Step-by-step mutations of a nanobody against a DUF695 domain-containing protein

The target was a DUF695 domain-containing protein from Hyphomicrobiales.

Target sequence, numbered from 1 along the chain: MRRKGELSRAAIDHGWPFQVALPTEDERGERLRFDRDAERFCRGLHLSLAPRQHHVCRDDKWWTIYCFAEAEHAERFRKAFDGVPFDPRERGKGRSWMKWEASPKHRGP

Starting nanobody sequence, numbered the same way: EVQLVESGGGLVQTGDSLRLSCAASGSDSEILVMAWFRQAPGKQRELVARVYLSGVTRYADFAKVRFTISRDTAKQTVYLQMSSLRPEDTAVYYCAVIDGLGDYWGQGTQVTVSS

Predicted complex (target, then binder):
């Protein structure tokens, strides 16, 4: 459930369509430090990071989705953090909104 | 412009340990991501480990048990502690600063592990 005043998922996908998935660390302390590193990287290089990130699940693993307004910014982030491109249309619908659903390019050999 | 100078390579025996160092200089801004890569003869360059400013580390599968990356932010230096070395670890080891644009690379330091 979104907190009051928080941008909707659709608003994020519209304004920040260039998205990168990183594996979410299981250990909370490391996850928080890693999130801070990601934010500092983006702030220091003036990358167009969205005000909020999303989480999706695939094969029982959680992924954090970092969203950018510009493709070049997403690619810089992806390279620095060894991330995977994420297509917002691969996100589940309705009650499955937290699922990262397979697509032909993600199902291939 | 960032310059990277690796040191600590050499010839060692199977089972030995070795510590690589890489000093970064010339950066006007905070260095957020440093890494070690290696390239064995006839193979493609491969990631060994990354370390971020906060100290969070990431390792290639082959390195998780035997190698440790660390950094000294005050000296802008990254280290790779390698233990239980094997002949298949023989490679040129490269230090890198990853900025997602052009990245910066050292010239490499040779590590040779004899049986």
């Amino acid at each position: 459930m979104r907190r009051k005043g928080e941008l909707s998922r659709a608003a994020i996908d519209h304004g920040w369509p260039f998205q990168v998935a990183l594996p979410t660390e299981d250990e909370r302390g490391e996850r928080l430090r890693f999130d801070r590193d990601a934010e500092r990287f983006c702030r220091g290089l003036h990358l167009s990071l969205a005000p909020r990130q999303h989480h999706v699940c695939r094969d029982d693993k959680w992924w954090t989705i970092y969203c950018f307004a510009e493709a070049e910014h997403a690619e810089r982030f992806r390279k620095a953090f060894d991330g995977v491109p994420f297509d917002p249309r691969e996100r589940g619908k309705g009650r499955s909104w937290m699922k990262w659903e397979a697509s032909p390019k993600h199902r291939g050999p | 412009e960032v310059q990277l100078v690796e040191s600590g390579g050499g010839l060692v025996q199977t089972g030995d340990s070795l510590r690589l160092s890489c000093a970064a200089s010339g950066s006007d801004s905070e260095i957020l991501v440093m890494a070690w890569f290696r390239q064995a003869p006839g193979k493609q360059r491969e990631l060994v480990a990354r370390v971020y400013l906060s100290g969070v580390t990431r390792y290639a599968d082959f390195a998780k048990v035997r190698f440790t990356i660390s950094r000294d932010t005050a000296k802008q230096t990254v280290y790779l502690q390698m233990s239980s070395l094997r002949p298949e670890d023989t490679a040129v080891y490269y230090c890198a600063v990853i900025d997602g644009l052009g990245d910066y690379w050292g010239q490499g330091t040779q590590v040779t592990v004899s049986s």

Every structure and every change in binding described here was computed by a model; none was measured.

The first step placed G100Y in the binder's CDR3, on the starting design. Predicted binding was greatly reduced, and the starting design was kept. G100 had made only light contact with the target's R76 and K79. With Y100 the model could not settle on a reliable placement, so there were no new contacts to read. A bulky aromatic ring may simply not fit where there had been no side chain.

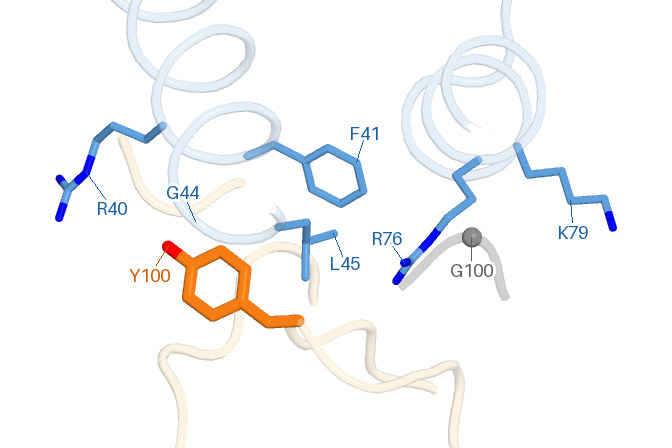
Close-up of G100Y laid onto the earlier design's pose, with the old side chain gray, the new one orange, and target residues R40, F41, G44, L45, R76 and K79 blue. Dashes in these pictures mark polar contacts in a single prediction; only those that persist from model to model count as bonds in the text.

The next step was S29V, in CDR1. It ranked better in the predictions and became the best design so far. Neither S29 nor V29 held a lasting contact with the target, so the mutated residue itself does not explain the gain. The one recorded change was elsewhere: the binder's D99 gained a salt bridge with the target's R76. Whether that mattered could not be told from this step alone.

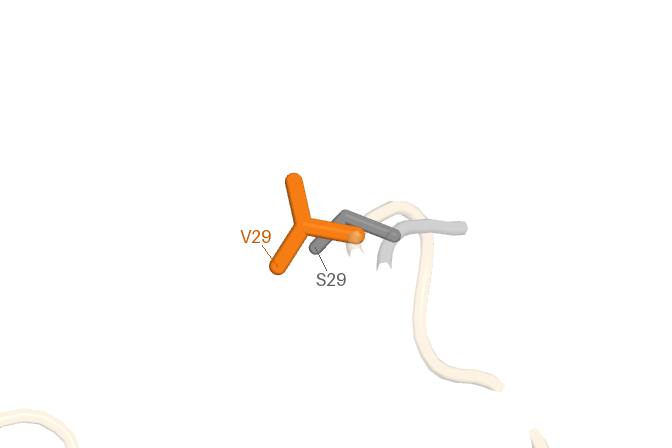
Close-up of S29V, with no target residue near enough to be drawn.

Y52W followed in CDR2. It was predicted to be harmful, so Y52 stayed. Y52 lay against the target's F34, D37 and F81, and its side chain hydrogen-bonded to the backbone of A80. W52 kept the three packing contacts but lost the hydrogen bond, and the binder's V33 also lost its contact with F41. W is aromatic like Y but lacks its hydroxyl, which may be why the larger ring did not make up the difference.

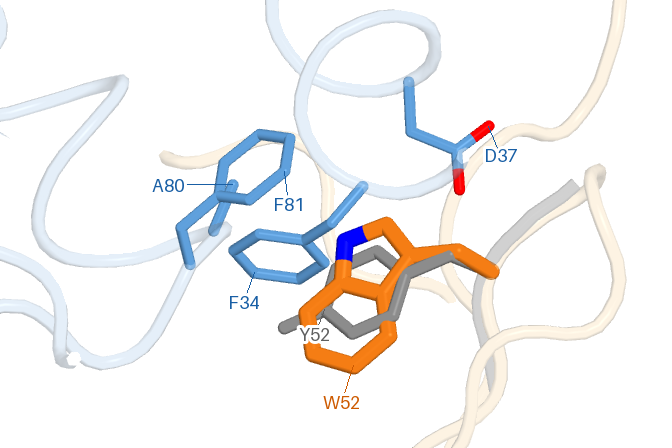
Close-up of Y52W with target residues F34, D37, A80 and F81.

At R58, also in CDR2, the mutation was R58K. Predicted binding was essentially unchanged, and the best design so far kept its R. Both side chains formed a salt bridge with the target's E25 and rested against F34. K carries the same positive charge, which probably explains why the swap was harmless. The contact between the binder's V33 and the target's F41 disappeared here too, this time without a predicted penalty.

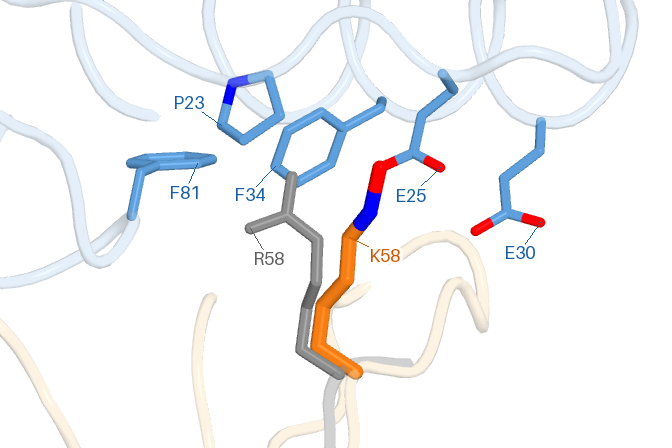
Close-up of R58K with target residues P23, E25, E30, F34 and F81.

V33 itself was mutated next, as V33T in CDR1. This ranked far worse, and V33 was retained. V33 had lain against the target's F41; with T33 the model gave no dependable placement of the binder. T is close to V in size but brings a polar hydroxyl, which may suit the neighborhood of an aromatic residue poorly. Since R58K had lost the same contact harmlessly, that contact alone may not account for so large a drop.

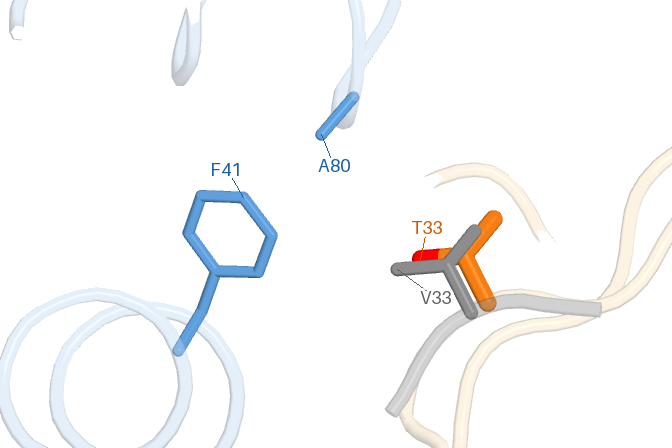
Close-up of V33T with target residues F41 and A80.

In CDR2, L53I was made on the design carrying V29. Predicted binding improved, and I53 was carried forward. L53 and I53 both rested against the target's R40, so the contacts do not show why one was preferred; the different branching of the side chain may have suited the site. The salt bridge between the binder's D99 and the target's R76, gained with S29V, was lost here while the ranking still rose. That bridge was evidently not needed for a better prediction.

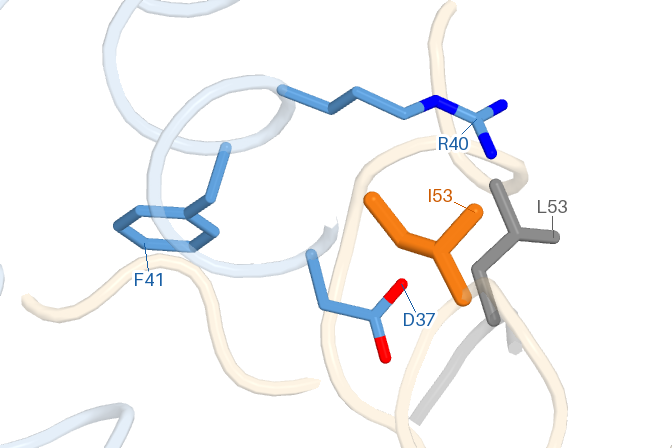
Close-up of L53I with target residues D37, R40 and F41.

L101Y came next, in CDR3. The predictions placed it below the best design so far, and L101 remained. Both L101 and Y101 lay against the target's R76. The recorded contact therefore survived, and nothing in the contacts explains the loss; a larger, more polar side chain may fit less well there.

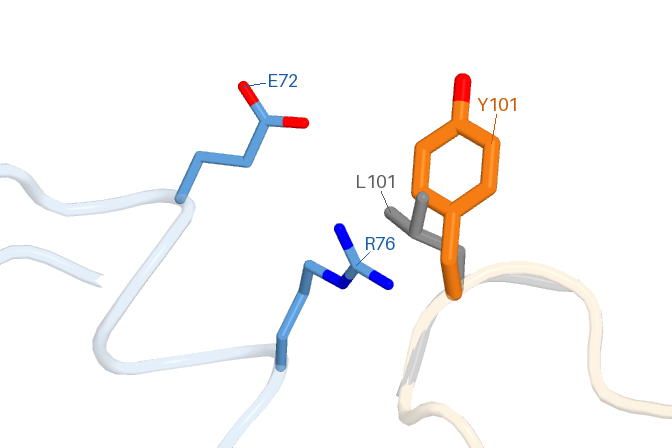
Close-up of L101Y with target residues E72 and R76.

At G100 in CDR3, the mutation was G100A. It was predicted to be strongly harmful and was not kept. G100 had touched the target's R76, K79 and A80 only lightly, and with A100 the model again found no placement it could trust. A adds just one methyl group, so the site may have almost no spare room, or the loop may depend on the flexibility of G.

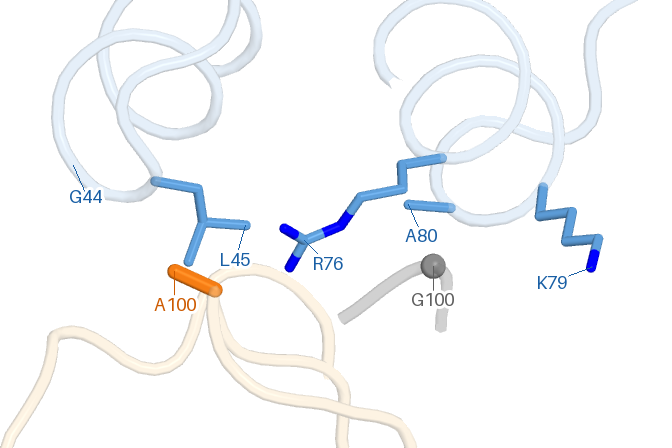
Close-up of G100A laid onto the earlier design's pose, with target residues G44, L45, R76, K79 and A80.

D99T was tried one position earlier in the same loop. It ranked worse, and D99 stayed. The backbone of D99 had hydrogen-bonded to the target's R76; T99 lost this and came only loosely near L45. Several neighbors changed partners. The binder's L32 met G44, I98 moved from A80 to F41, and D103 formed a salt bridge with R76, while R50 lost D82 and L101 lost R76. The loop seems to have settled differently, and the new contacts did not compensate in the prediction.

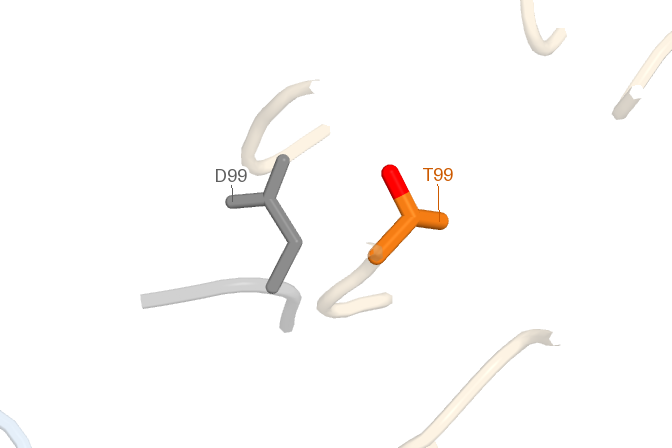
Close-up of D99T with the old binder laid onto the new pose and no target residue near enough to be drawn.

R58G returned to CDR2. Predicted binding fell steeply, and R58 was kept. The salt bridge with the target's E25 and the packing against F34 both vanished, and G58 held no lasting contact. Removing the whole side chain removed its charge and its reach together, a likely reason for the size of the drop.

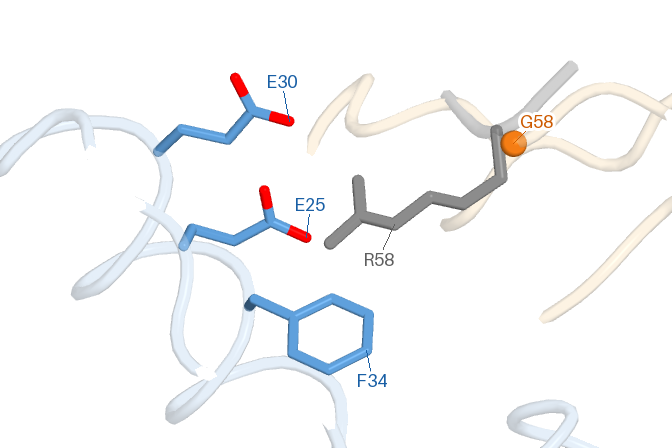
Close-up of R58G with target residues E25, E30 and F34.

L101I tested a different aliphatic side chain in CDR3. It was predicted to be harmful, so L101 was retained. I101 still lay against the target's R76, just as L101 had. The contacts again leave the result unexplained, though the shape of L may matter, since I is the same size and equally nonpolar.

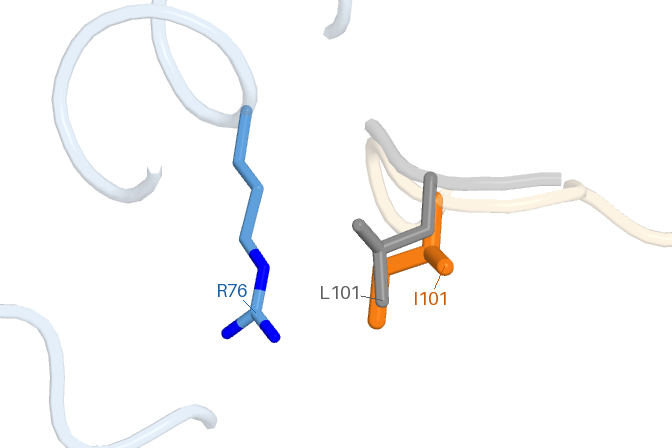
Close-up of L101I with target residue R76.

Another mutation at the CDR2 arginine was R58Q. It ranked worse than the best design so far and was dropped. Q58 lost both the salt bridge with the target's E25 and the packing against F34, coming only loosely near D82. The binder's R50 also lost its side-chain hydrogen bond to the backbone of A80. Q is polar but uncharged, so it cannot replace a salt bridge, which probably contributed.

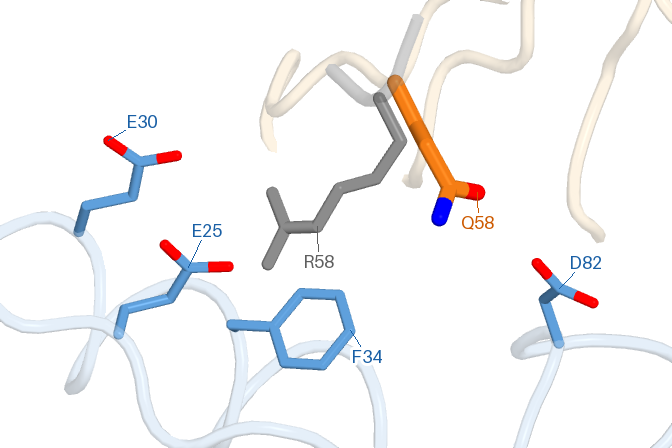
Close-up of R58Q with target residues E25, E30, F34 and D82.

I53N then put a polar residue at the CDR2 position where I had been accepted. Predicted binding was reduced, and I53 stayed. I53 had rested against the target's R40, whereas N53 made only slight contact with D37 and R40. The smaller, polar side chain probably gave up nonpolar packing without forming a firm polar contact in return.

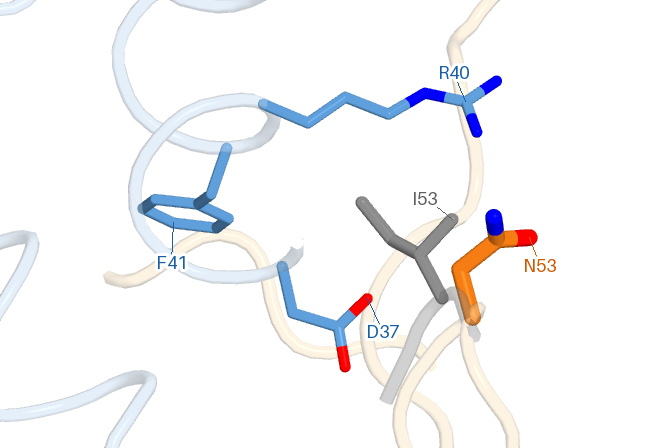
Close-up of I53N with target residues D37, R40 and F41.

G100Y was tried again, now on the design carrying V29 and I53. It was once more predicted to be far worse, and G100 remained. The light contacts of G100 with the target's R76, K79 and A80 gave way to a complex the model could not place reliably. The two accepted mutations had not made the site tolerant of a large ring, which fits the idea of limited space.

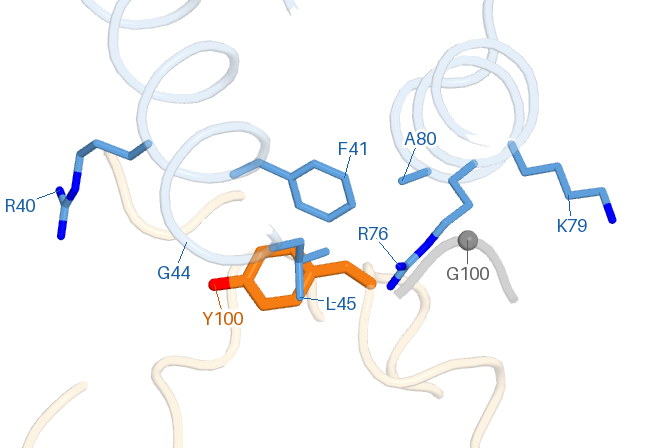
Close-up of G100Y in the later design, laid onto the earlier pose, with target residues R40, F41, G44, L45, R76, K79 and A80.

D99Q followed in CDR3. The predicted loss was large, and D99 was kept. The hydrogen bond from the backbone of D99 to the target's R76 could no longer be relied on, because no trustworthy placement emerged with Q99. Q is longer than D and has no negative charge, and either difference might disturb the loop beside the positively charged R76.

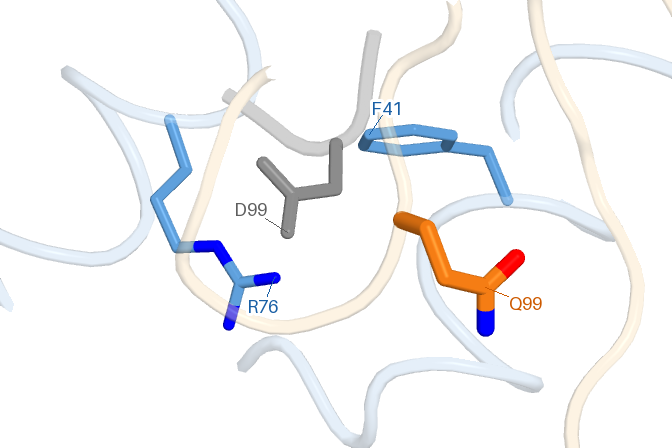
Close-up of D99Q laid onto the earlier design's pose, with target residues F41 and R76.

L32Y was made in CDR1. It ranked better and was carried forward. L32 had rested against the target's L45 alone; Y32 reached R40, F41, G44 and L45. The broader aromatic side chain likely covers more of this mixed surface. The binder's R50 lost its packing against D82, yet the overall prediction still improved.

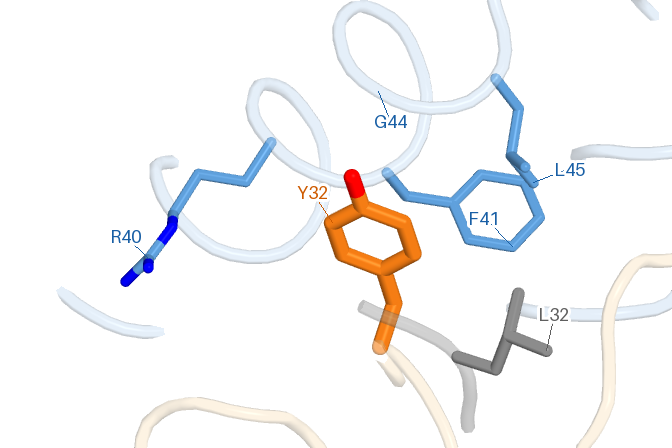
Close-up of L32Y with target residues R40, F41, G44 and L45.

The best design overall carried S29V, L53I and L32Y, and its predicted binding was far better than that of the starting nanobody.

Final nanobody sequence: EVQLVESGGGLVQTGDSLRLSCAASGSDVEIYVMAWFRQAPGKQRELVARVYISGVTRYADFAKVRFTISRDTAKQTVYLQMSSLRPEDTAVYYCAVIDGLGDYWGQGTQVTVSS

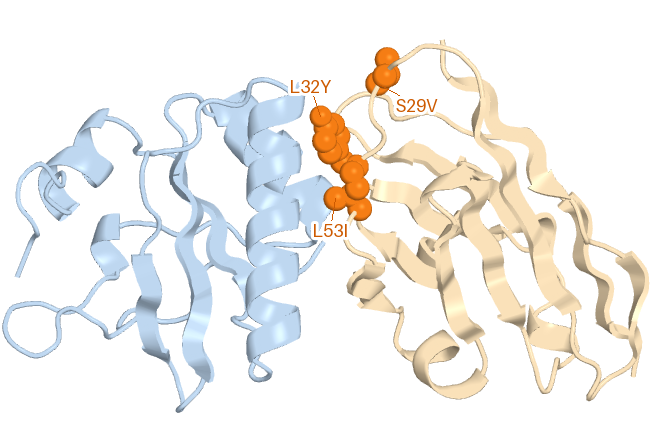
The whole final complex, with the target pale blue, the binder pale orange, and the side chains that differ from the start shown as orange spheres.

For this target, the predictions favor a positive charge at binder position 58, facing the target's E25 and E30. R and K ranked alike, Q was worse and G far worse. At 52 they favor Y, which combines aromatic packing on F34 and F81 with a hydrogen bond to the backbone of A80. At 32, Y spread across R40, F41, G44 and L45 better than L did. Position 53 favored a nonpolar side chain near R40, with I ahead of L and N worse than I. V at 33 was preferred to the polar T.

In CDR3, the predictions favor leaving G100 free of any side chain, keeping D99 beside R76, and keeping L at 101, although the contacts do not explain that last preference. V29 helped without touching the target, for reasons still unclear. The binder's E30, R50, S54, V56 and I98 also contact the target in the final model, but they were never mutated, so their importance remains untested. What the predictions advise against is adding bulk at 100, losing the charge at 58, or placing polar residues at 33 and 53.